This thread is about a 66-residue helical minibinder against a putative acetyltransferase from Vibrio.

Target sequence: MDTVITTLNDSDKDNVFDLLTDPGVMRFLGPRRALTLAEAEEWFESAQFEKDRFPFRCAKSGELVGFCGMKIIEGKRDFGYFIRKKFWGKGLAKQMCQLALSQLSRRYDLSTFHIFIAENNIASQKVAQSLGWVKQKPYQNDHESGHLYQIVQE
Starting binder, the first reference: SVYFTRKEARDIRRRYEVFKEERRAKGLTLEEILEEFAEIIKEEYGIEDLEEAFQKVLDVVYSPWD

The two are predicted to dock like this:
């Protein structure tokens, strides 16, 4: 199954709601809870202004798959992704990360990127391993313990 | 360049929610609300560029990973 970077449009709204109101998707993200529909609607409106986070579409069906990108907090370039549950276990996280990093490399030195992965987020740890990302120091954010990983792209 | 600490980011999120609710009640769009809030944050933190402040605010209030 293949995915491509896209632009978000109004027909994607229900799929963005599916993504953000799913407690499994949001387990390791944001407030660590499903968003309300009102919160998801605001997020959908705001997503159109984002420059370093990319929406992804299933190449065949045209369905929104999820998002992948970078933000800066505390001077650190913090990388992340999230995927609608129906698209889990299909190799799409790896593809999304590779495509997003390819785009971001045009503006940023990727050696400055990192991602926090919680200790019990086994799926994301496997994605990091498959991409050759380098497990770094232990780290505790506001929600849980885990490790920082240094982003590597070949 | 100006970067928010984790504590500052939490404060900005809390303040944004109140700010947004007040402006929604007056009929402002989300874009207008974000621009006005970004101007306040720009001045408060000494950020030179409004577009930079806008993107930094977006990272704090609407990005789901940390």
């Amino acid at each position: 199954m293949d995915t491509v970077i896209t632009t978000l449009n109004d027909s994607d709204k229900d799929n963005v709601f599916d993504l953000l109101t799913d407690p499994g998707v949001m387990r390791f993200l944001g407030p660590r809870r499903a968003l309300t529909l009102a919160e998801a609607e605001e997020w959908f409106e705001s997503a159109q202004f984002e420059k370093d986070r990319f929406p992804f579409r299933c190449a065949k069906s045209g369905e929104l798959v999820g998002f992948c990108g970078m933000k800066i907090i505390e001077g650190k370039r913090d990388f992340g992704y999230f995927i609608r549950k129906k698209f889990w276990g299909k190799g799409l996280a790896k593809q999304m990360c590779q495509l997003a990093l390819s785009q971001l490399s045009r503006r940023y030195d990727l050696s400055t990127f990192h991602i926090f992965i919680a200790e019990n987020n086994i799926a994301s740890q496997k994605v990091a391993q498959s991409l050759g990302w380098v497990k770094q120091k232990p780290y505790q954010n506001d929600h849980e313990s885990g490790h920082l990983y240094q982003i590597v792209q070949e | 360049s100006v970067y928010f600490t984790r504590k500052e980011a939490r404060d900005i999120r809390r303040r944004y929610e109140v700010f947004k609710e007040e402006r929604r009640a007056k009929g402002l769009t989300l874009e207008e609300i974000l621009e006005e809030f970004a101007e306040i944050i720009k001045e408060e933190y000494g950020i030179e560029d409004l577009e930079e402040a806008f993107q930094k605010v977006l990272d704090v209030v609407y990005s789901p990973w940390d």

The structures, and every verdict on binding below, are computed from how convincingly a model placed the binder on the target; nothing here was measured.

Trial 1 paired two replacements on the binder's third helix, V60I and Y62T. This variant should, by prediction, bind the target far less tightly than the reference, so neither was kept. Val60 had only grazed the target's Ile73. Tyr62 did much more: it hydrogen-bonded to Glu42, packed on Glu42, Trp43 and Ser46, and made backbone hydrogen bonds to Trp43 and Arg53. The model could not place the variant reliably, so its new contacts are unknown. Threonine's smaller side chain probably could not fill tyrosine's role, but the pairing leaves the blame unassigned.

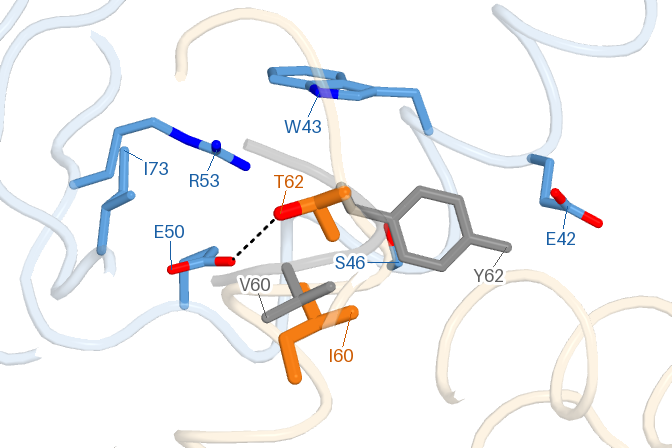
Close-up of V60I and Y62T, with old side chains gray, new ones orange, and target residues including Glu42, Trp43, Ser46 and Ile73 blue. In every panel, a dashed line is a polar contact in that particular model; the text follows the consensus of the predictions, so the two can differ.

Trial 2 logged Q55M with D59P, also on helix 3. Predicted affinity for the target: much worsened. The reference stayed put. Gln55 had hydrogen-bonded to the backbone of the target's Phe49 and packed on Lys51, while Asp59 packed on Lys71 and hydrogen-bonded to the backbone of Ile72. Neither new side chain can form a hydrogen bond, which may have hurt. With no trustworthy pose for the variant, the two effects can't be separated.

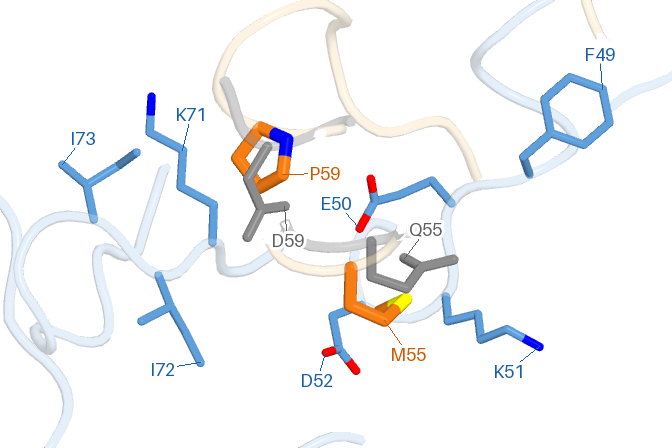
Close-up of Q55M and D59P laid onto the earlier design's pose, with target residues Phe49, Lys51, Lys71 and Ile72.

Trial 3 tested the binder carrying D59M alone, which was predicted to underperform the reference in binding the target. It was dropped. Met59 packed on the target's Asp52, Lys71 and Ile72, and it no longer sat as a negative charge near Glu50. However, the aspartate's hydrogen bond to the Ile72 backbone was gone, as were Tyr3's packing on Glu74 and Trp65's on Asp78. The likely lesson is that extra greasy contact did not repay the lost polar one.

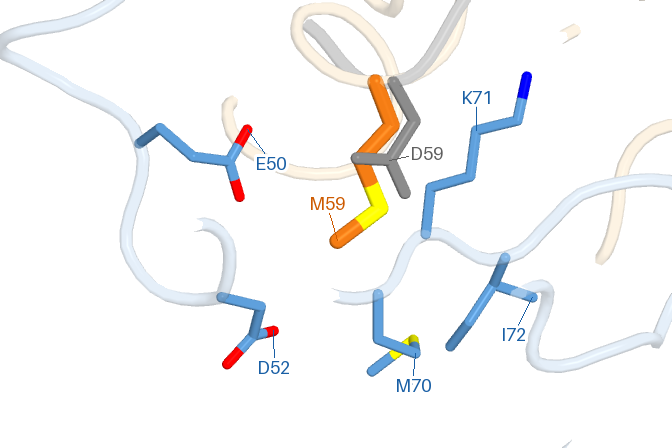
Close-up of D59M, with target residues Glu50, Asp52, Lys71 and Ile72.

Trial 4 combined T5K, in the binder's N-terminal loop, with Y62D on helix 3. Together they rendered the binder much less potent at binding the target, according to the model, and the reference was unchanged. Thr5 had made only slight contact with Glu74, whereas Tyr62 held its hydrogen bond to Glu42 and its packing on Glu42, Trp43 and Ser46. Aspartate would put a negative charge near Glu42, a plausible source of repulsion. The variant's pose was too uncertain to confirm that, or to clear T5K.

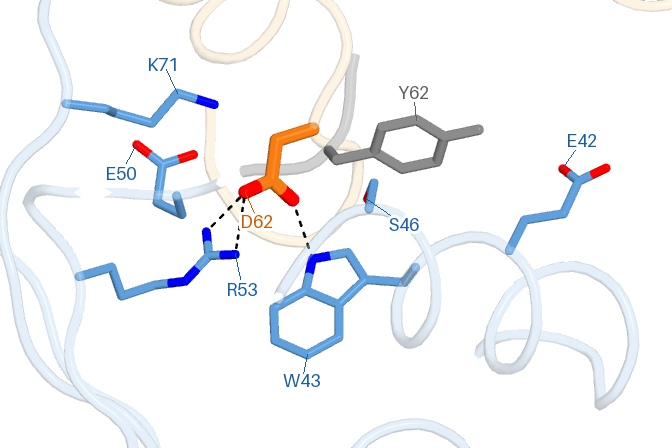
Close-up of Y62D, with target residues Glu42, Trp43, Ser46 and Arg53.

Trial 5 joined F4L, in the N-terminal loop, to Q55Y on helix 3. With both in place, the overall complex seemed more tightly bound in the model, and both were carried into the new reference. Leu4 kept the backbone-to-backbone hydrogen bond with the target's Glu74. Tyr55 still packed on Lys51 but gave up glutamine's hydrogen bond to the Phe49 backbone. Elsewhere, Trp65 picked up packing on Leu29 and Cys68, while Glu51 lost its salt bridge with Lys51. These mixed changes don't explain the gain, nor show which replacement earned it.

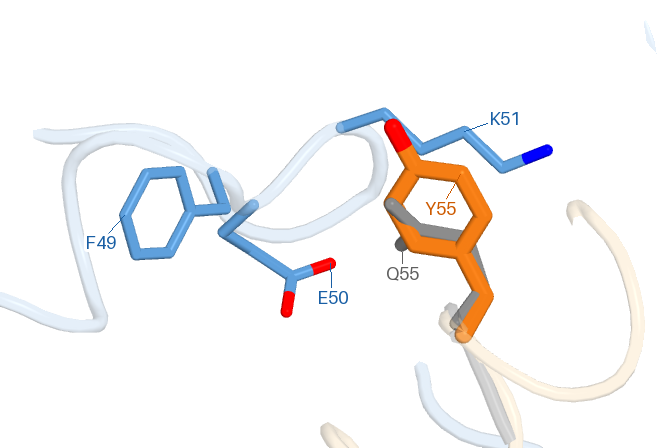
Close-up of Q55Y, with target residues Phe49, Glu50 and Lys51.

Trial 6 changed two neighbors in the N-terminal loop, Y3I and L4P. As a variant of the reference, this was predicted to be a weaker binder of the target, and it went no further. Ile3 kept packing on Glu74 and Gly75 but lost Ile72, and Pro4 preserved the backbone hydrogen bond with Glu74. Trp65 also lost its packing on Leu29. Isoleucine is smaller than tyrosine and not aromatic, which may account for the thinner contact at position 3; proline's share is unknown.

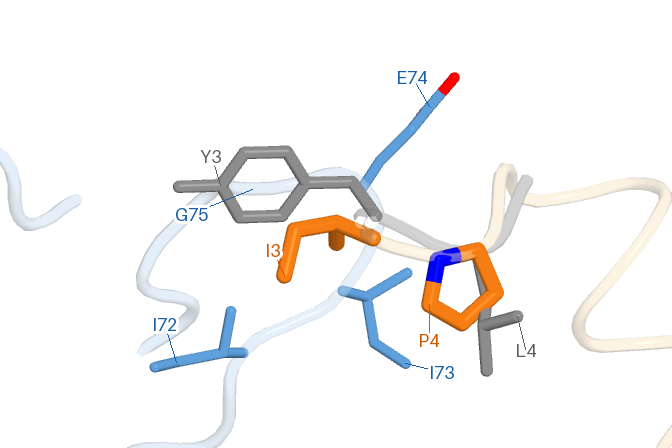
Close-up of Y3I and L4P, with target residues Ile72, Glu74 and Gly75.

Trial 7 was Y62E on helix 3. The variant should bind the target far less tightly than the reference, by prediction, so Tyr62 stayed. Glu62 did find partners: a salt bridge with the target's Arg53, a hydrogen bond to Ser46 and a backbone hydrogen bond to Lys71. But it lost the hydrogen bond to Glu42 and the packing on Glu42 and Ser46, and it sat near the like-charged Glu50. The new salt bridge apparently could not make up for what tyrosine had supplied.

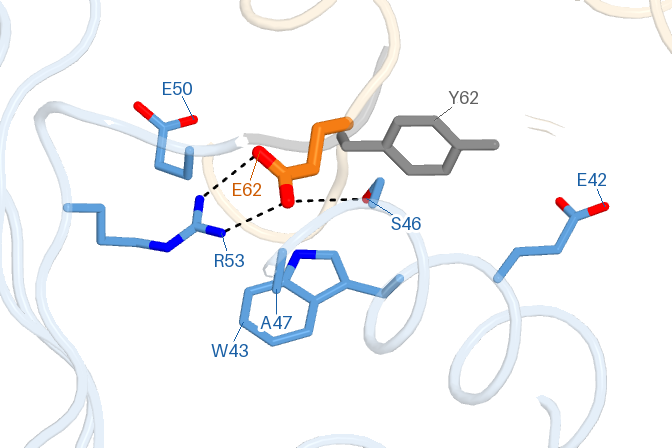
Close-up of Y62E, with target residues Glu42, Trp43, Ser46, Glu50 and Arg53.

Trial 8 logged W65M, in the C-terminal loop. Predicted affinity for the target: worsened. The reference kept its tryptophan. Trp65 had spread over a broad patch from Leu29 and Arg53 to Phe82, with a backbone hydrogen bond to Lys71. Met65 still packed on Arg53, Gly69, Met70, Lys71, Gly80 and Phe82, but lost that hydrogen bond and the contacts with Leu29, Cys68, Asp78, Phe79 and Tyr81. In this background, the reduced coverage may have been the cost.

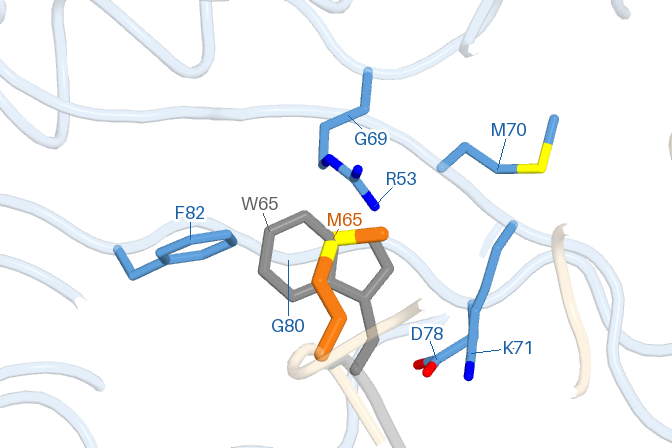
Close-up of W65M, with target residues Arg53, Met70, Lys71, Asp78 and Phe82.

Trial 9 put Y62L on helix 3. The binder carrying it was predicted to underperform the reference by a wide margin, and the replacement was discarded. Leucine is greasy enough to pack, but it cannot replace tyrosine's side-chain hydrogen bond to the target's Glu42. That loss is a reasonable suspect, although the model gave no dependable pose from which to read Leu62's actual contacts.

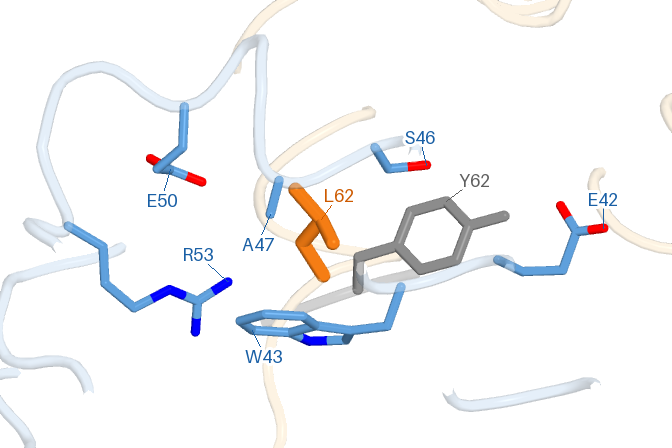
Close-up of Y62L, with target residues Glu42, Trp43, Ser46 and Arg53.

Trial 10 was P64L, in the C-terminal loop. It rendered the binder more potent at binding the target, as modelled, and Leu64 joined the reference. Pro64 had packed on the target's Phe82 and shared a backbone-to-backbone hydrogen bond with Gly30. Leu64 kept both and added packing on Trp43, so the extra hydrophobic contact probably helped. Nearby, Asp66 gained a salt bridge with Arg32, while Trp65 let go of Leu29 and Cys68.

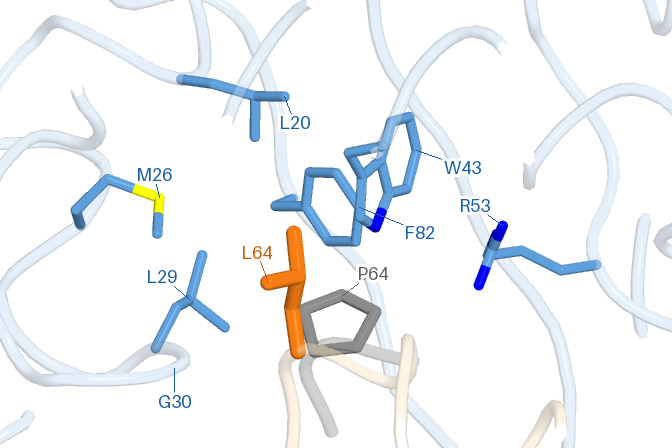
Close-up of P64L, with target residues Gly30, Trp43 and Phe82.

Trial 11 was Y3F, in the N-terminal loop. With it, the overall complex seemed just as tightly bound in the model, and the reference kept Tyr3. Both side chains packed on the target's Glu74 and Gly75. Phenylalanine lacks tyrosine's hydroxyl but retains the aromatic ring, which fits a neutral result where no side-chain hydrogen bond had been seen.

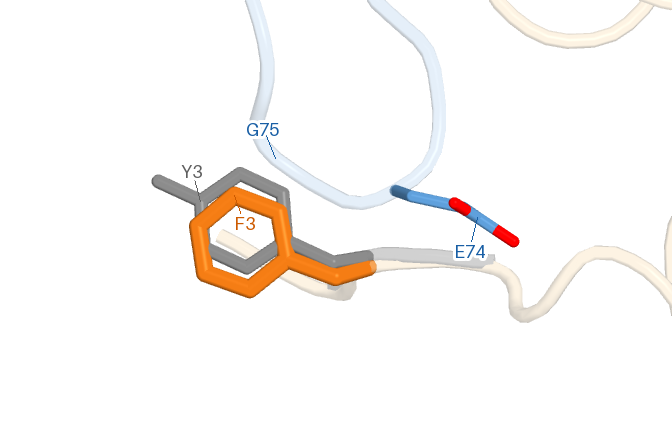
Close-up of Y3F, with target residues Glu74 and Gly75.

Trial 12 was L64S, in the C-terminal loop. As a variant of the reference, it was predicted to be a far weaker binder of the target, so Leu64 remained. Ser64 held the backbone hydrogen bond with Gly30 and still packed on Phe82, but lost Trp43. Asp66 also lost its salt bridge with Arg32 and its hydrogen bond to Asn141. A small polar side chain was probably a poor substitute for leucine beside those aromatics.

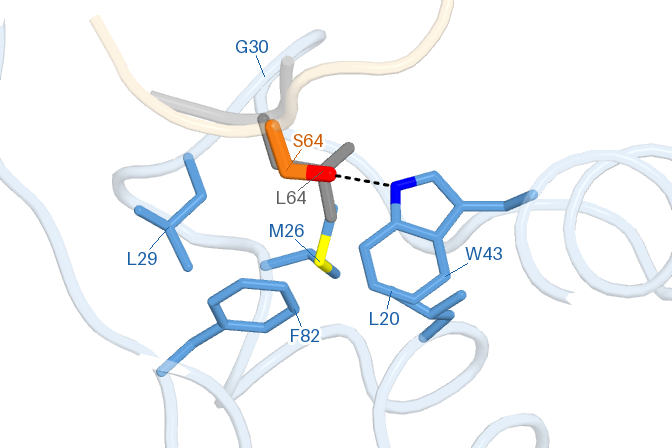
Close-up of L64S, with target residues Gly30, Trp43 and Phe82.

Trial 13 was W65T. The variant should bind the target about as well as the reference, by prediction, though it was not adopted. Thr65 kept the backbone hydrogen bond to the target's Lys71 and packing on Gly80 and Phe82. It gave up tryptophan's other packing and its hydrogen bond to the Asp78 backbone. The contacts don't explain why so large a reduction cost nothing visible.

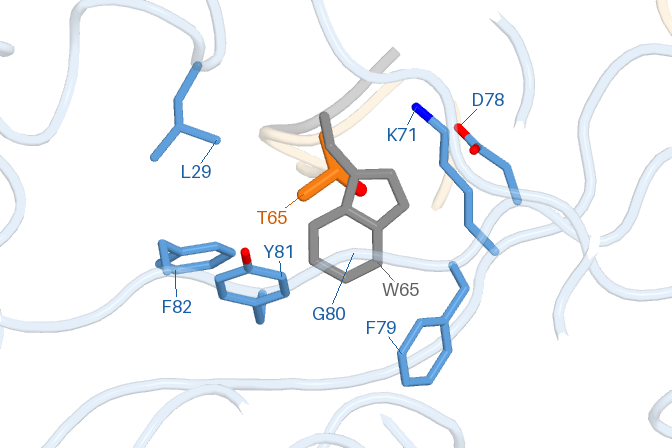
Close-up of W65T, with target residues Lys71, Asp78, Gly80 and Phe82.

Trial 14 logged W65F against the same reference. Predicted affinity for the target: maintained. Trp65 was retained. Phe65 preserved the backbone hydrogen bond to Lys71 and much of the packing, including Arg53, Met70 and Phe82, but lost the hydrogen bond to the Asp78 backbone. That bond therefore seems dispensable in this background.

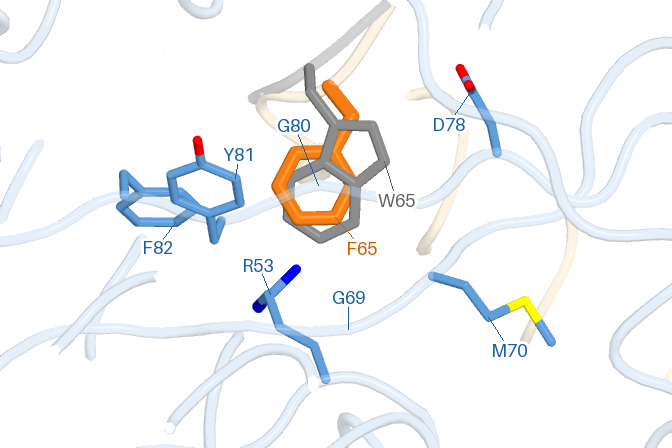
Close-up of W65F, with target residues Arg53, Met70, Asp78 and Phe82.

Trial 15 tested the binder carrying A9D, on helix 1, which was predicted to outperform the reference in binding the target. Asp9 was carried forward. Its own contact barely changed: alanine and aspartate alike only brushed Ile73. Around it, Arg6 gained packing on Asn141 and Leu64 on Leu29, while Leu4 and Arg6 lost hydrogen bonds to Glu74. The contacts give no clear reason for the improvement.

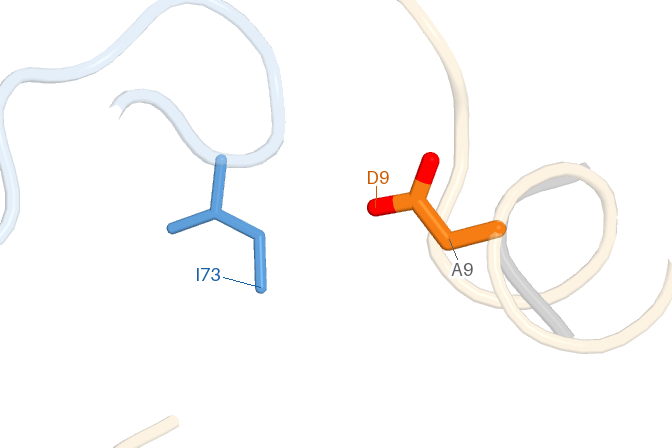
Close-up of A9D, with target residue Ile73.

Trial 16 made four replacements: Y3F, E31K, W65T and D66N. Together they rendered the binder more potent at binding the target, in the model's view, and all four entered the reference. Phe3 packed on Ile72, Gly75, Lys76 and Arg77, where Tyr3 had touched only Gly75. Lys31 stayed packed on Phe49. Thr65 hydrogen-bonded to Asp78 and packed on Gly80 and Phe82. Asn66 exchanged a salt bridge with Arg32 for backbone hydrogen bonds to Arg32 and Asn141, and removed a negative charge near Asp142. Credit belongs to the set, not to any one member.

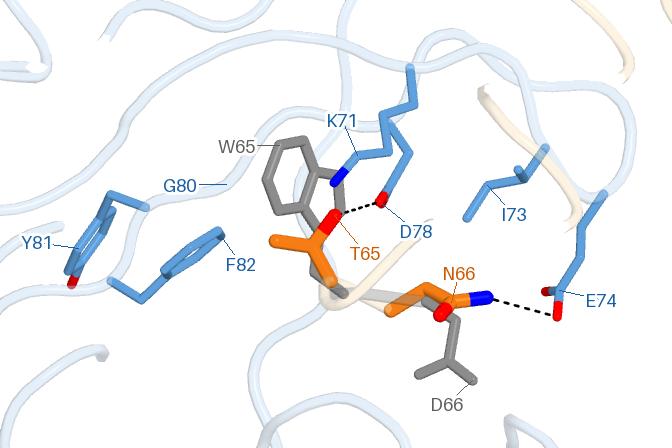
Close-up of W65T and D66N, with target residues Lys71, Asp78, Gly80 and Phe82.

Trial 17 was Y62W on helix 3. With it, the overall complex seemed far more loosely bound in the model, and Tyr62 stayed. Trp62 kept the packing on Glu42, Trp43 and Ser46 and the backbone hydrogen bond to Trp43. What it lost was the side-chain hydrogen bond to Glu42, the likeliest reason for the drop.

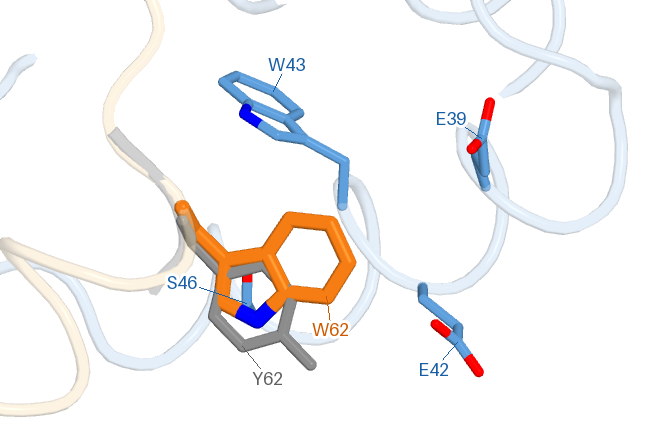
Close-up of Y62W, with target residues Glu42, Trp43 and Ser46.

Trial 18 paired R10A on helix 1 with E43K on helix 2. As a variant of the reference, it was predicted to be an equally effective binder of the target, and it was not adopted. Ala10 lost arginine's salt bridge with Asp142, while position 43 had no steady target contact before or after. Thr65 gained hydrogen bonds to Lys71, which might have offset the loss.

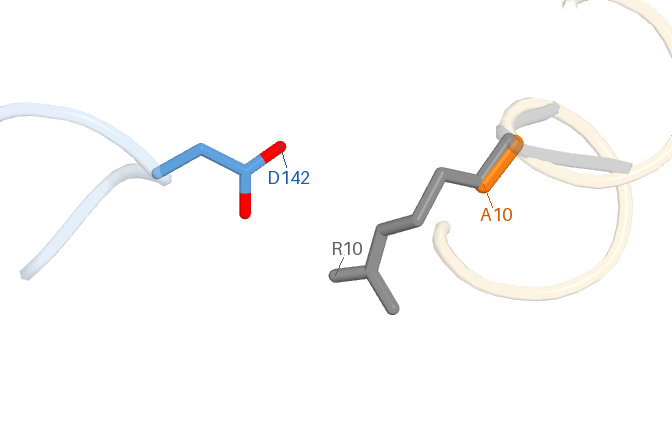
Close-up of R10A, with target residue Asp142.

The overall best was therefore the design from trial 16, predicted to bind far better than the start. It carries Y3F, F4L, A9D, E31K, Q55Y, P64L, W65T and D66N.

Final binder sequence: SVFLTRKEDRDIRRRYEVFKEERRAKGLTLKEILEEFAEIIKEEYGIEDLEEAFYKVLDVVYSLTN

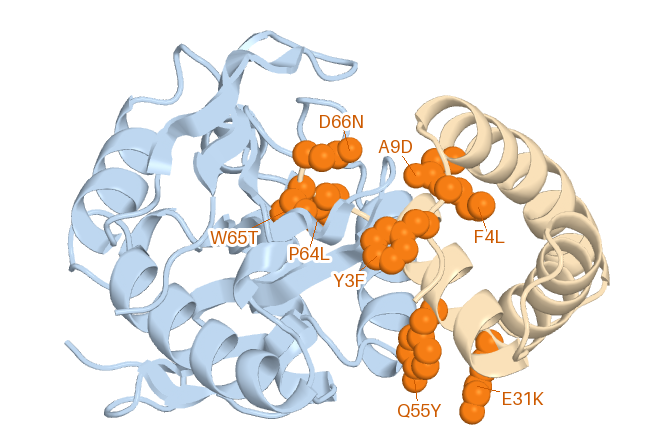
The whole final complex, with the target pale blue, the binder pale orange, and side chains that differ from the start shown as orange spheres.

What the predictions favor for this target is, above all, a tyrosine at binder position 62, packed against Trp43 and Ser46 and hydrogen-bonded to Glu42. Threonine, aspartate, glutamate, leucine and tryptophan all fared far worse there, though the first two came with other changes. Next comes a greasy side chain at 64, facing Trp43 and Phe82: leucine beat proline, and serine was poor. Position 59 favors aspartate, which reaches the Ile72 backbone; methionine lost ground, and proline failed in a pair.

Position 3 appears to suit an aromatic, with tyrosine and phenylalanine equivalent when compared directly. Position 65 depends on context: methionine hurt before Leu64 arrived, yet threonine and phenylalanine were tolerated after it. Aspartate at 9 is favored without a clear contact-based reason. Leu4, Tyr55, Lys31 and Asn66 arrived in winning combinations, so their individual worth is unproven. The salt bridge from Arg10 to Asp142 may be expendable, with the same caution about paired changes.

Untested but present in the final model are Lys20 and Arg24, basic partners for the target's acidic Glu42 and Glu45, and Leu34, Phe54 and Leu58, which pack around Phe49. Keeping them is a sensible default, not a demonstrated rule. The clearest thing to avoid is trading away Tyr62's hydrogen bond for bulk or charge alone.